Client: My target is a NIPSNAP domain-containing protein from Gammaproteobacteria: MKQLRIYTLKDKNTAETYFHHHWPKHLISLPKFGIFINNVYLGTDDQASQVIAIVTLPDGCDPHALNQEYMRSEEFKADMEGFDISGIIRVEEISLETTLF

My starting antibody Fv is: VH: EVQLQESGPSLVKPSQTLSLTCSVTGDFHTYILWSWIRKFPGNKLEYMGYIFADVITGYHPSLKSRISITRDTSKNQYYLQLNSVTTEDTATYYCASGSLEVWGAGTTVTVSS VL: DIVLTQSPATLSVTPGDSVSLSCRASQSVGTYLHWYQQKSHESPRLLIKYVSELQSGIPSRFSGSGSGTDFTLSINSVETEDFGMYFCQQDNKQPHTFGGGTKLEIK

Computed backbone of the complex, before any changes:
């Protein structure tokens, strides 16, 4: 199943740091938990403080439980080294049924 | 919209553990970051620490040895524990969300024998 | 720790006066400086984020300025509802810290 994730950071610079320096590490760590990354975007203009990801989760999983397992992991801890995680002030997760294309 | 309400004892004896609850109502999925702040007599504010995504915590260095911020996964509540309190821990305690955009009403705790 | 020093500690004014409240940081906080208001028996209310970004529902008589280490909250034509405590807060570096506050009171 697909999920749209919207990460709201405290400001544009923090969003750029998260997108450019930390999200590439997630590209390696998330698949170890069965999470495929479809795309990751950096917002612009009024959304310049946002990082947006589309991911595919394993069939039949509990998305909340899987995300908590990942965030407790040594892989996630290593990905976030040097990043003040309190700079992520909101995460919205939207379950997606299907795509038009 | 999110609303926060602190609850717990108003009086705690020295050397005991202070335990407070932050009850969250409304759209609690709006924020992933939840913080505790306290206001001492004399109007000094201290950022005590946070819990992120219900699992990752960060604490003020001066409190790190005796503070714990947790969540009860069966309830929409966040908790503060502060061990080995002294009279210097007398304060009004607030929970807050996001980058401190939404605050609870506060609860005053006196540490006294 | 980054120390935020607010001055004056108390500012006594008549409604209609314009005032400026100072916040000085012990080291640069860039633009990661925010302003809160706390009236008696209320919790803090966010007024301004990132030096100058006025929050929704906050009157336009409030404004902020500064950068680096020196910051100012300005209130043009103080109203009776504006009396209370004002705090600056930084989140540039952990631990996040607050200033000691400025009390705005009626003369």
């Amino acid at each position: 199943m697909k999920q749209l994730r919207i990460y709201t950071l405290k400001d544009k610079n923090t969003a750029e740091t998260y997108f450019h320096h930390h999200w590439p590490k997630h590209l390696i760590s998330l698949p170890k938990f069965g999470i495929f990354i479809n795309n990751v975007y950096l917002g612009t203009d009024d959304q310049a403080s946002q990082v947006i990801a589309i991911v595919t989760l394993p069939d039949g999983c509990d998305p909340h439980a899987l995300n908590q397992e990942y965030m407790r992991s040594e892989e996630f801890k290593a990905d976030m080294e040097g990043f003040d995680i309190s700079g992520i002030i909101r995460v919205e997760e939207i379950s997606l049924e299907t795509t038009l294309f | 919209e999110v609303q926060l309400q602190e609850s717990g004892p108003s009086l705690v004896k020295p050397s005991q553990t202070l335990s407070l609850t932050c009850s969250v109502t409304g759209d609690f999925h709006t924020y992933i970051l939840w913080s505790w702040i306290r206001k001492f007599p004399g109007n000094k504010l201290e950022y005590m620490g946070y819990i992120f995504a219900d699992v990752i915590t960060g604490y003020h260095p001066s409190l790190k040895s005796r503070i714990s911020i947790t969540r009860d996964t069966s309830k929409n509540q966040y908790y503060l524990q502060l061990n080995s309190v002294t009279t210097e821990d007398t304060a009004t305690y607030y929970c807050a969300s996001g980058s401190l955009e939404v605050w609870g009403a506060g609860t005053t705790v006196t540490v006294s024998s | 720790d980054i120390v935020l020093t607010q001055s004056p500690a108390t500012l006594s004014v008549t409604p209609g006066d314009s005032v400026s409240l100072s916040c000085r940081a012990s080291q640069s906080v860039g633009t990661y400086l925010h302003w809160y208001q706390q009236k008696s028996h209320e919790s803090p209310r966010l007024l301004i984020k990132y030096v100058s970004e006025l929050q929704s529902g906050i009157p336009s008589r409030f404004s902020g300025s500064g950068s680096g280490t020196d910051f100012t909250l300005s209130i043009n034509s103080v109203e009776t509802e504006d009396f209370g405590m004002y705090f600056c807060q930084q989140d540039n570096k952990q631990p996040h810290t607050f200033g000691g506050g400025t009390k705005l009171e009626i003369k």

How does it sit?

Consultant: All structures and changes in binding here are predictions, not measurements. Numbering runs sequentially along each chain. VH I32 lies against the target's I89, R90 and V91 strand, with VH L33 on S86. VH Y50, F52, A53, V55 and I56 cover a largely hydrophobic patch around target M71, F76, I85 and I88. VL reaches the target's loop residues K10, D11 and D84.

Client: Does VH F52->I + I56->F + S99->N give better affinity?

Consultant: No, predicted affinity is poorer. In the parent sequence, VH F52 touches target M71, I85 and I88, and VH I56 touches F76 and I85. Swapping ring and branched chain may spoil that fit, but this candidate cannot be placed reliably, so the cause is uncertain.

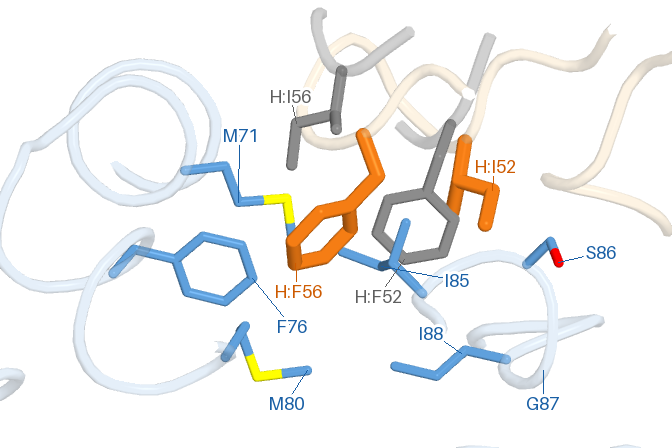
VH F52->I + I56->F overlaid on the parent's pose near target M71, F76 and I85, with old side chains gray, new ones orange and target residues blue. Here and below, any dashes link polar atoms that lie close in one sampled model; the text goes by what most predictions agree on, which may be fewer bonds.

Client: How does VH I32->F + VL Q94->N affect recognition?

Consultant: Predicted recognition suffers, and no dependable pose emerges. Phenylalanine may crowd the target strand where VH I32 lies, while asparagine may be too short for VL Q94's hydrogen bond to target D84.

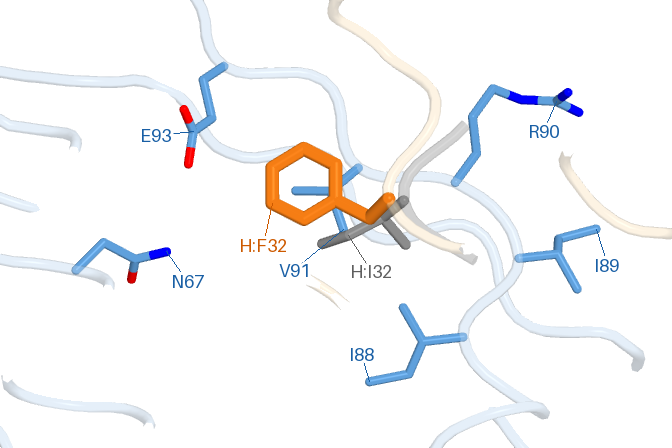
VH I32->F beside target I89, R90 and V91.

Client: Would VH H29->N + S99->Q tighten or loosen the grip?

Consultant: Tighten it greatly, by prediction, so this becomes the parent sequence. The longer VH Q99 rests against target I89, which serine only grazed; VH N29, like histidine, just brushes V91. Unmutated VH Y31 gains a hydrogen bond to target N67 and pairs backbones with V91. These gains apparently outweigh VH I32 leaving I89 and V91, and VL Y50 losing its bond to K10.

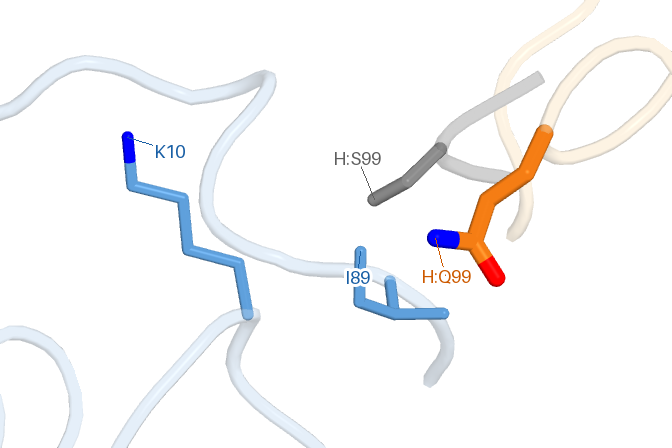
VH S99->Q with target K10 and I89.

Client: What is your verdict on VH F52->S + A53->L?

Consultant: A major predicted hindrance, with no trustworthy placement. Serine removes the ring covering target I85 and I88, and leucine adds bulk where alanine already meets M71. Either could disturb the hydrophobic fit.

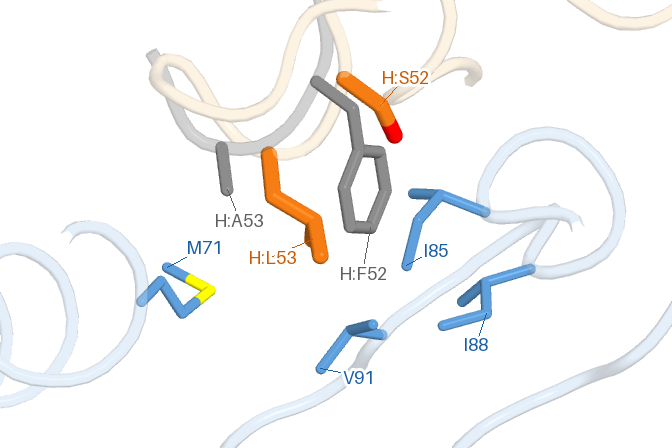
VH F52->S + A53->L near target M71, I85 and I88.

Client: What does VH Y31->R + Y50->R do to the strength of the complex?

Consultant: It weakens the modelled complex sharply, leaving the pose unresolved. VH Y31 lies on target V91 and E93, and VH Y50 on I85 and S86. Flexible, charged arginines are probably poor substitutes for rings on these partly nonpolar surfaces.

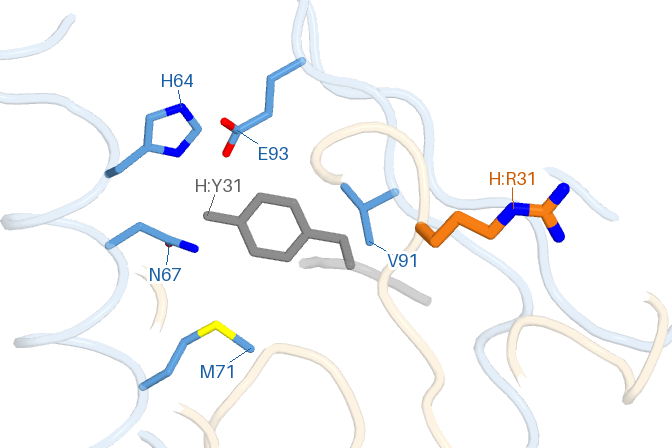
VH Y31->R overlaid on the parent's pose near target N67, V91 and E93.

Client: Does VH T30->P + VL Y32->Q improve affinity?

Consultant: Yes, predicted affinity is better, and both mutations carry forward. VH P30 meets target H64, where threonine made no lasting contact, and may stiffen its loop. VL Q32 trades tyrosine's hydrogen bond to target D11 for one to the K10 backbone. VH I56 also reaches target M71, and VL H96 bonds to S86. The credit cannot be divided between the mutations.

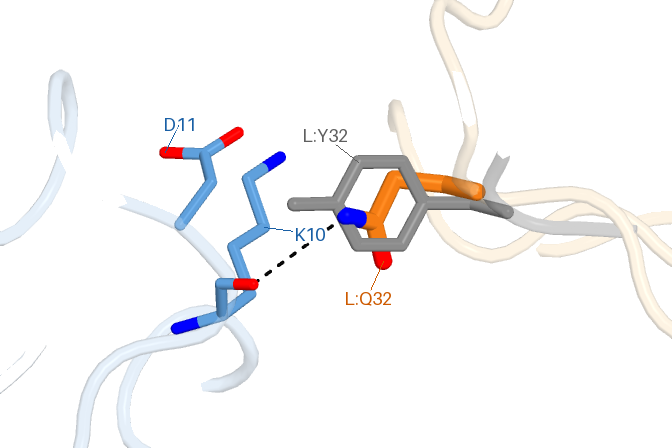
VL Y32->Q beside target K10 and D11.

Client: Can you explain the effect of VH A53->S + D54->E + VL H96->Y on recognition?

Consultant: Recognition is expected to suffer. VH S53 still meets target M71, VL Y96 still bonds to S86, and the longer VH E54 shifts its hydrogen bond from H64 to Q68. However, VH F52 leaves target I85, and VL Q32 and Q94 lose their bonds to K10 and D84. New backbone bonds along the target strand seemingly fail to compensate.

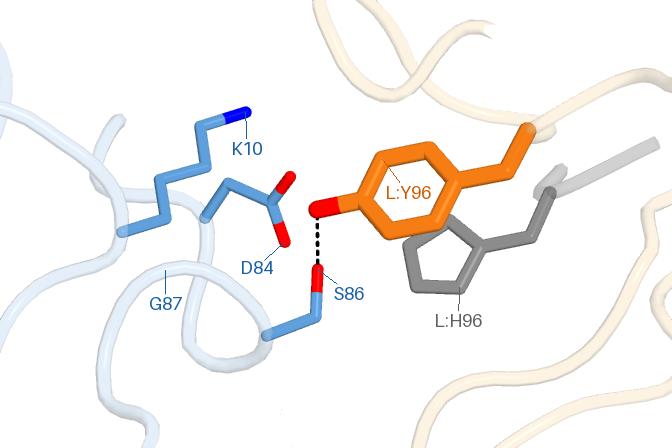
VL H96->Y near target D84 and S86.

Client: Would VH V55->E + VL Q32->H + Q94->D make the grip tighter or looser?

Consultant: Much looser, in the prediction. VH E55 forms a salt bridge with target R72 but gives up valine's contact with M71. VL H32 bonds to target D11 instead of the K10 backbone. VL D94 puts a negative charge beside target D84, where glutamine made a hydrogen bond. That repulsion is a plausible culprit, though VH P30 also leaves H64.

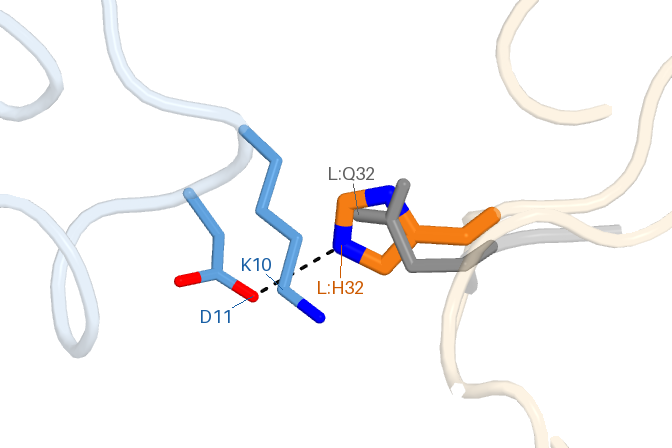
VL Q32->H beside target K10 and D11.

Client: Is VH Y31->W + Y50->H + F52->L a help or a hindrance?

Consultant: A severe predicted hindrance, without a credible pose. Tryptophan lacks the hydroxyl of VH Y31, which hydrogen-bonds to target H64 and N67. The smaller histidine and leucine may cover target I85 less well than the original rings.

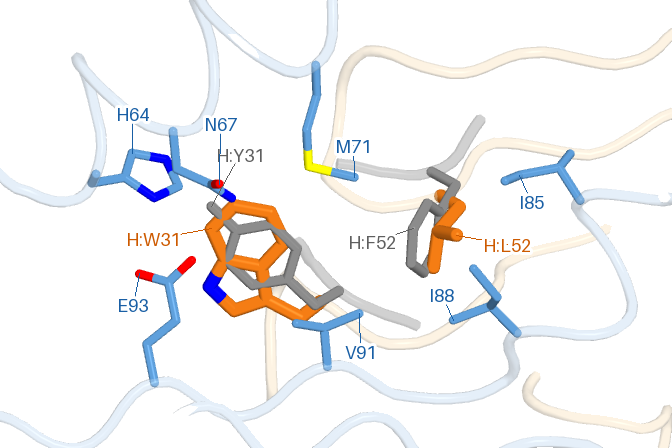
VH Y31->W + F52->L near target H64, N67, I85 and I88.

Client: How does VH L33->V + VL N92->Y change the strength of the complex?

Consultant: The computed complex is far weaker. VH V33 still touches target S86, and VL Y92 keeps the backbone bond to K10. VL Q32 loses a bond to K10 while VL D91 gains one. These small changes do not explain so large a drop.

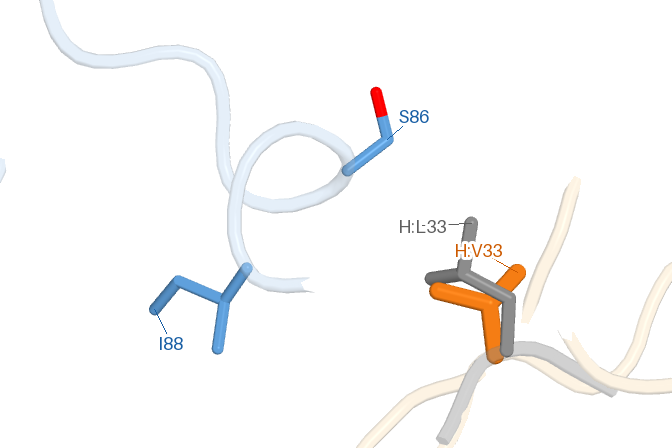
VH L33->V near target S86 and I88.

Client: Does VH A53->S + Q99->D + VL Q32->Y give better affinity than the parent sequence?

Consultant: No, poorer affinity is predicted. VH S53 and D99 keep contact with target M71 and I89, but put greater polarity against hydrophobic side chains, which may be costly. VL Y32 bonds to target D11 again, and VH gains backbone bonds to the strand, while VL N92 and H96 lose their bonds to K10 and S86.

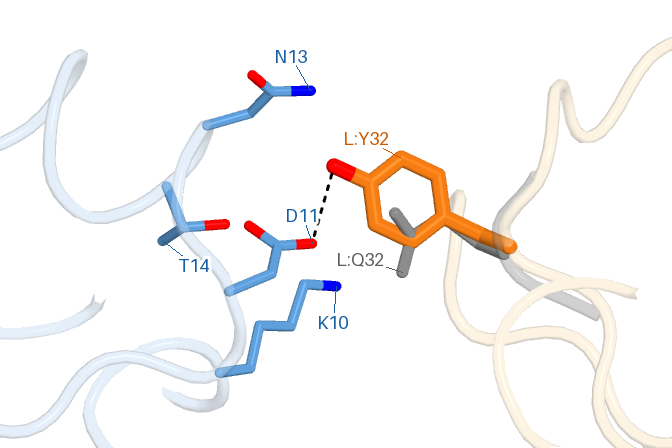
VL Q32->Y near target K10 and D11, with the parent overlaid on the new pose.

Client: What happens to recognition with VH Y31->I + VL N92->H?

Consultant: Modelled recognition suffers badly. Isoleucine only grazes target I89, losing tyrosine's bonds to H64 and N67 and its backbone pairing with V91. VH P30 moves from target H64 to R90 and E92, suggesting a displaced loop. VL H92 also loses the backbone bond to K10.

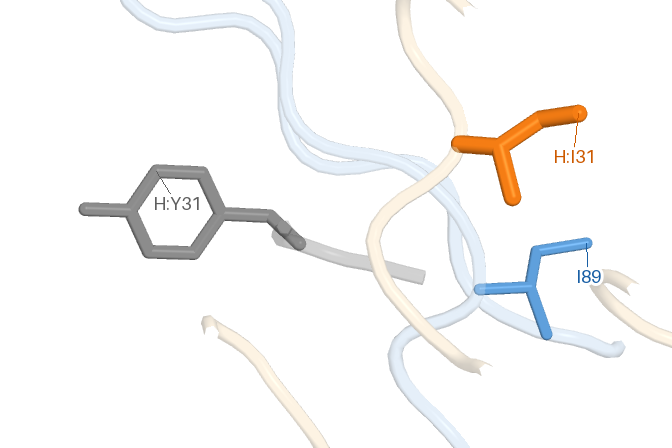
VH Y31->I near target I89, with the parent overlaid on the new pose.

Client: Would VH Y31->Q + VL Q32->Y tighten or loosen the hold?

Consultant: Loosen it, by prediction. VH Q31 keeps the backbone pairing with target V91 and bonds to E93, but no longer reaches H64 or N67. VL Y32 trades the K10 backbone bond for D11, and VH P30 leaves H64. I infer that tyrosine suits VH 31 because it spans the target's strand and helix.

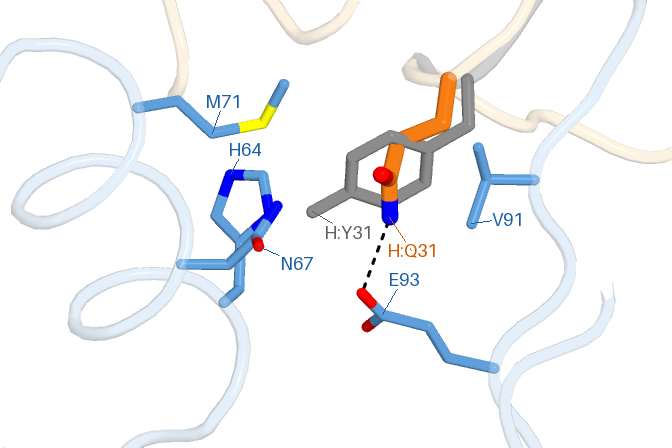
VH Y31->Q among target H64, N67, V91 and E93.

Client: And your verdict on VH F52->V + VL Q94->K?

Consultant: A large predicted hindrance. Lysine might seem a natural partner for target D84, but no reliable pose shows such a pairing. It replaces a glutamine bonded to D84 and S86, while valine probably covers less of I85 and I88 than VH F52 does.

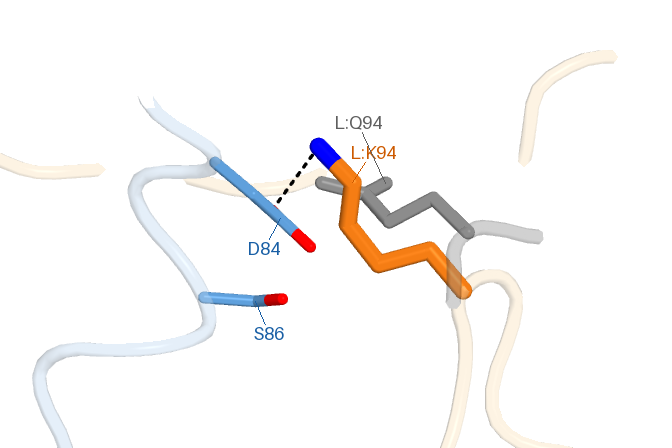
VL Q94->K near target D84 and S86.

Client: What does VH Y31->R + Y50->E do to the complex?

Consultant: It is expected to weaken it greatly, and the placement is uncertain. Arginine again removes the ring spanning the target's helix and strand. Glutamate would put a charge against target I85, where shedding water is probably costly.

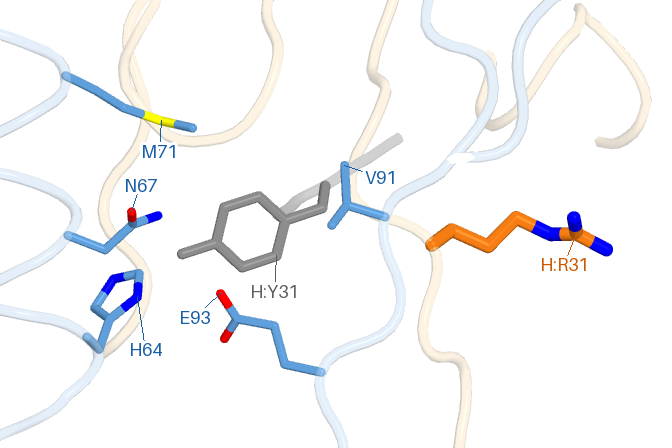
VH Y31->R overlaid on the parent's pose near target H64, N67 and V91.

Client: Does VH I32->V + W34->R + VL Y50->T raise affinity?

Consultant: Yes, predicted affinity improves, making this the parent sequence. VH V32 keeps the contact with target R90. Neither residue at VH 34 touches the target steadily, and VL T50 gives up only a glancing contact with K10. The gains appear indirect: VH D27 forms a salt bridge with target R90, and VH N29 rests on R90 and bonds to the V91 backbone. VL Q32 and N92 lose bonds to K10, so a better-seated VH loop may account for the improvement.

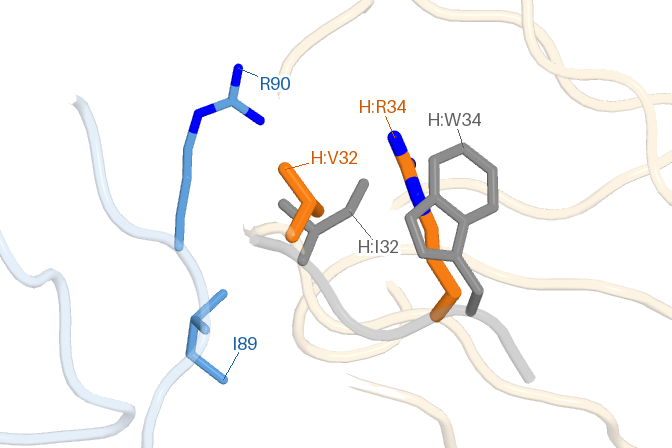
VH I32->V + W34->R with target I89 and R90.

Client: How would VH D54->S + G98->N affect recognition?

Consultant: Predicted recognition falls steeply. VH D54 hydrogen-bonds to target H64 and Q68, whereas the shorter serine merely brushes Q68. VH N98 gains contact with target I89, but replacing glycine may strain its loop. VL H96 also switches from target S86 to D84.

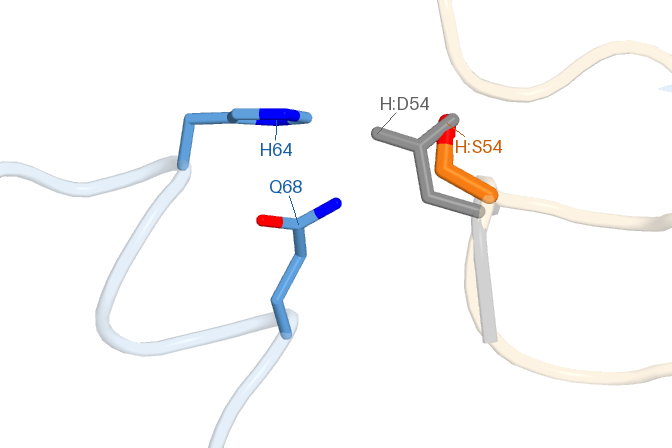
VH D54->S near target H64 and Q68.

Client: Which design comes out best overall?

Consultant: The one carrying VH H29->N + T30->P + I32->V + W34->R + S99->Q and VL Y32->Q + Y50->T. It is predicted to bind far better than the start, with a confidently modelled interface.

Its sequence is: VH: EVQLQESGPSLVKPSQTLSLTCSVTGDFNPYVLRSWIRKFPGNKLEYMGYIFADVITGYHPSLKSRISITRDTSKNQYYLQLNSVTTEDTATYYCASGQLEVWGAGTTVTVSS VL: DIVLTQSPATLSVTPGDSVSLSCRASQSVGTQLHWYQQKSHESPRLLIKTVSELQSGIPSRFSGSGSGTDFTLSINSVETEDFGMYFCQQDNKQPHTFGGGTKLEIK

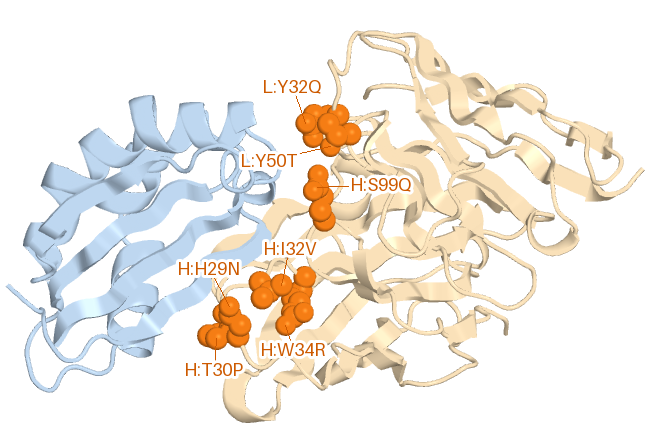
The final complex, target pale blue and binder pale orange, with side chains that differ from the start as orange spheres.

Client: What does this target want from a binder?

Consultant: The predictions favor a VH loop lying along the target's I89 to V91 strand, with backbone bonds from VH Y31 and L33. Tyrosine at VH 31 also reaches target H64 and N67. Around it, they favor an acid at VH 27 for target R90, asparagine at 29, proline at 30, compact valine at 32, and glutamine at 99 against I89.

The patch around target M71, F76, I85 and I88 suits rings at VH 50 and 52 and nonpolar side chains at 53, 55 and 56, with VH D54 bonding to H64 and Q68 at its edge. In the final design, polar VL Q32 meets target K10 and D11, while VL Q94 and H96 bond to S86.

Since every candidate combines mutations, individual preferences remain inferences. Still, the predictions argue against replacing VH Y31, Y50, F52 or D54, putting charges on the hydrophobic patch, or placing an acid beside target D84.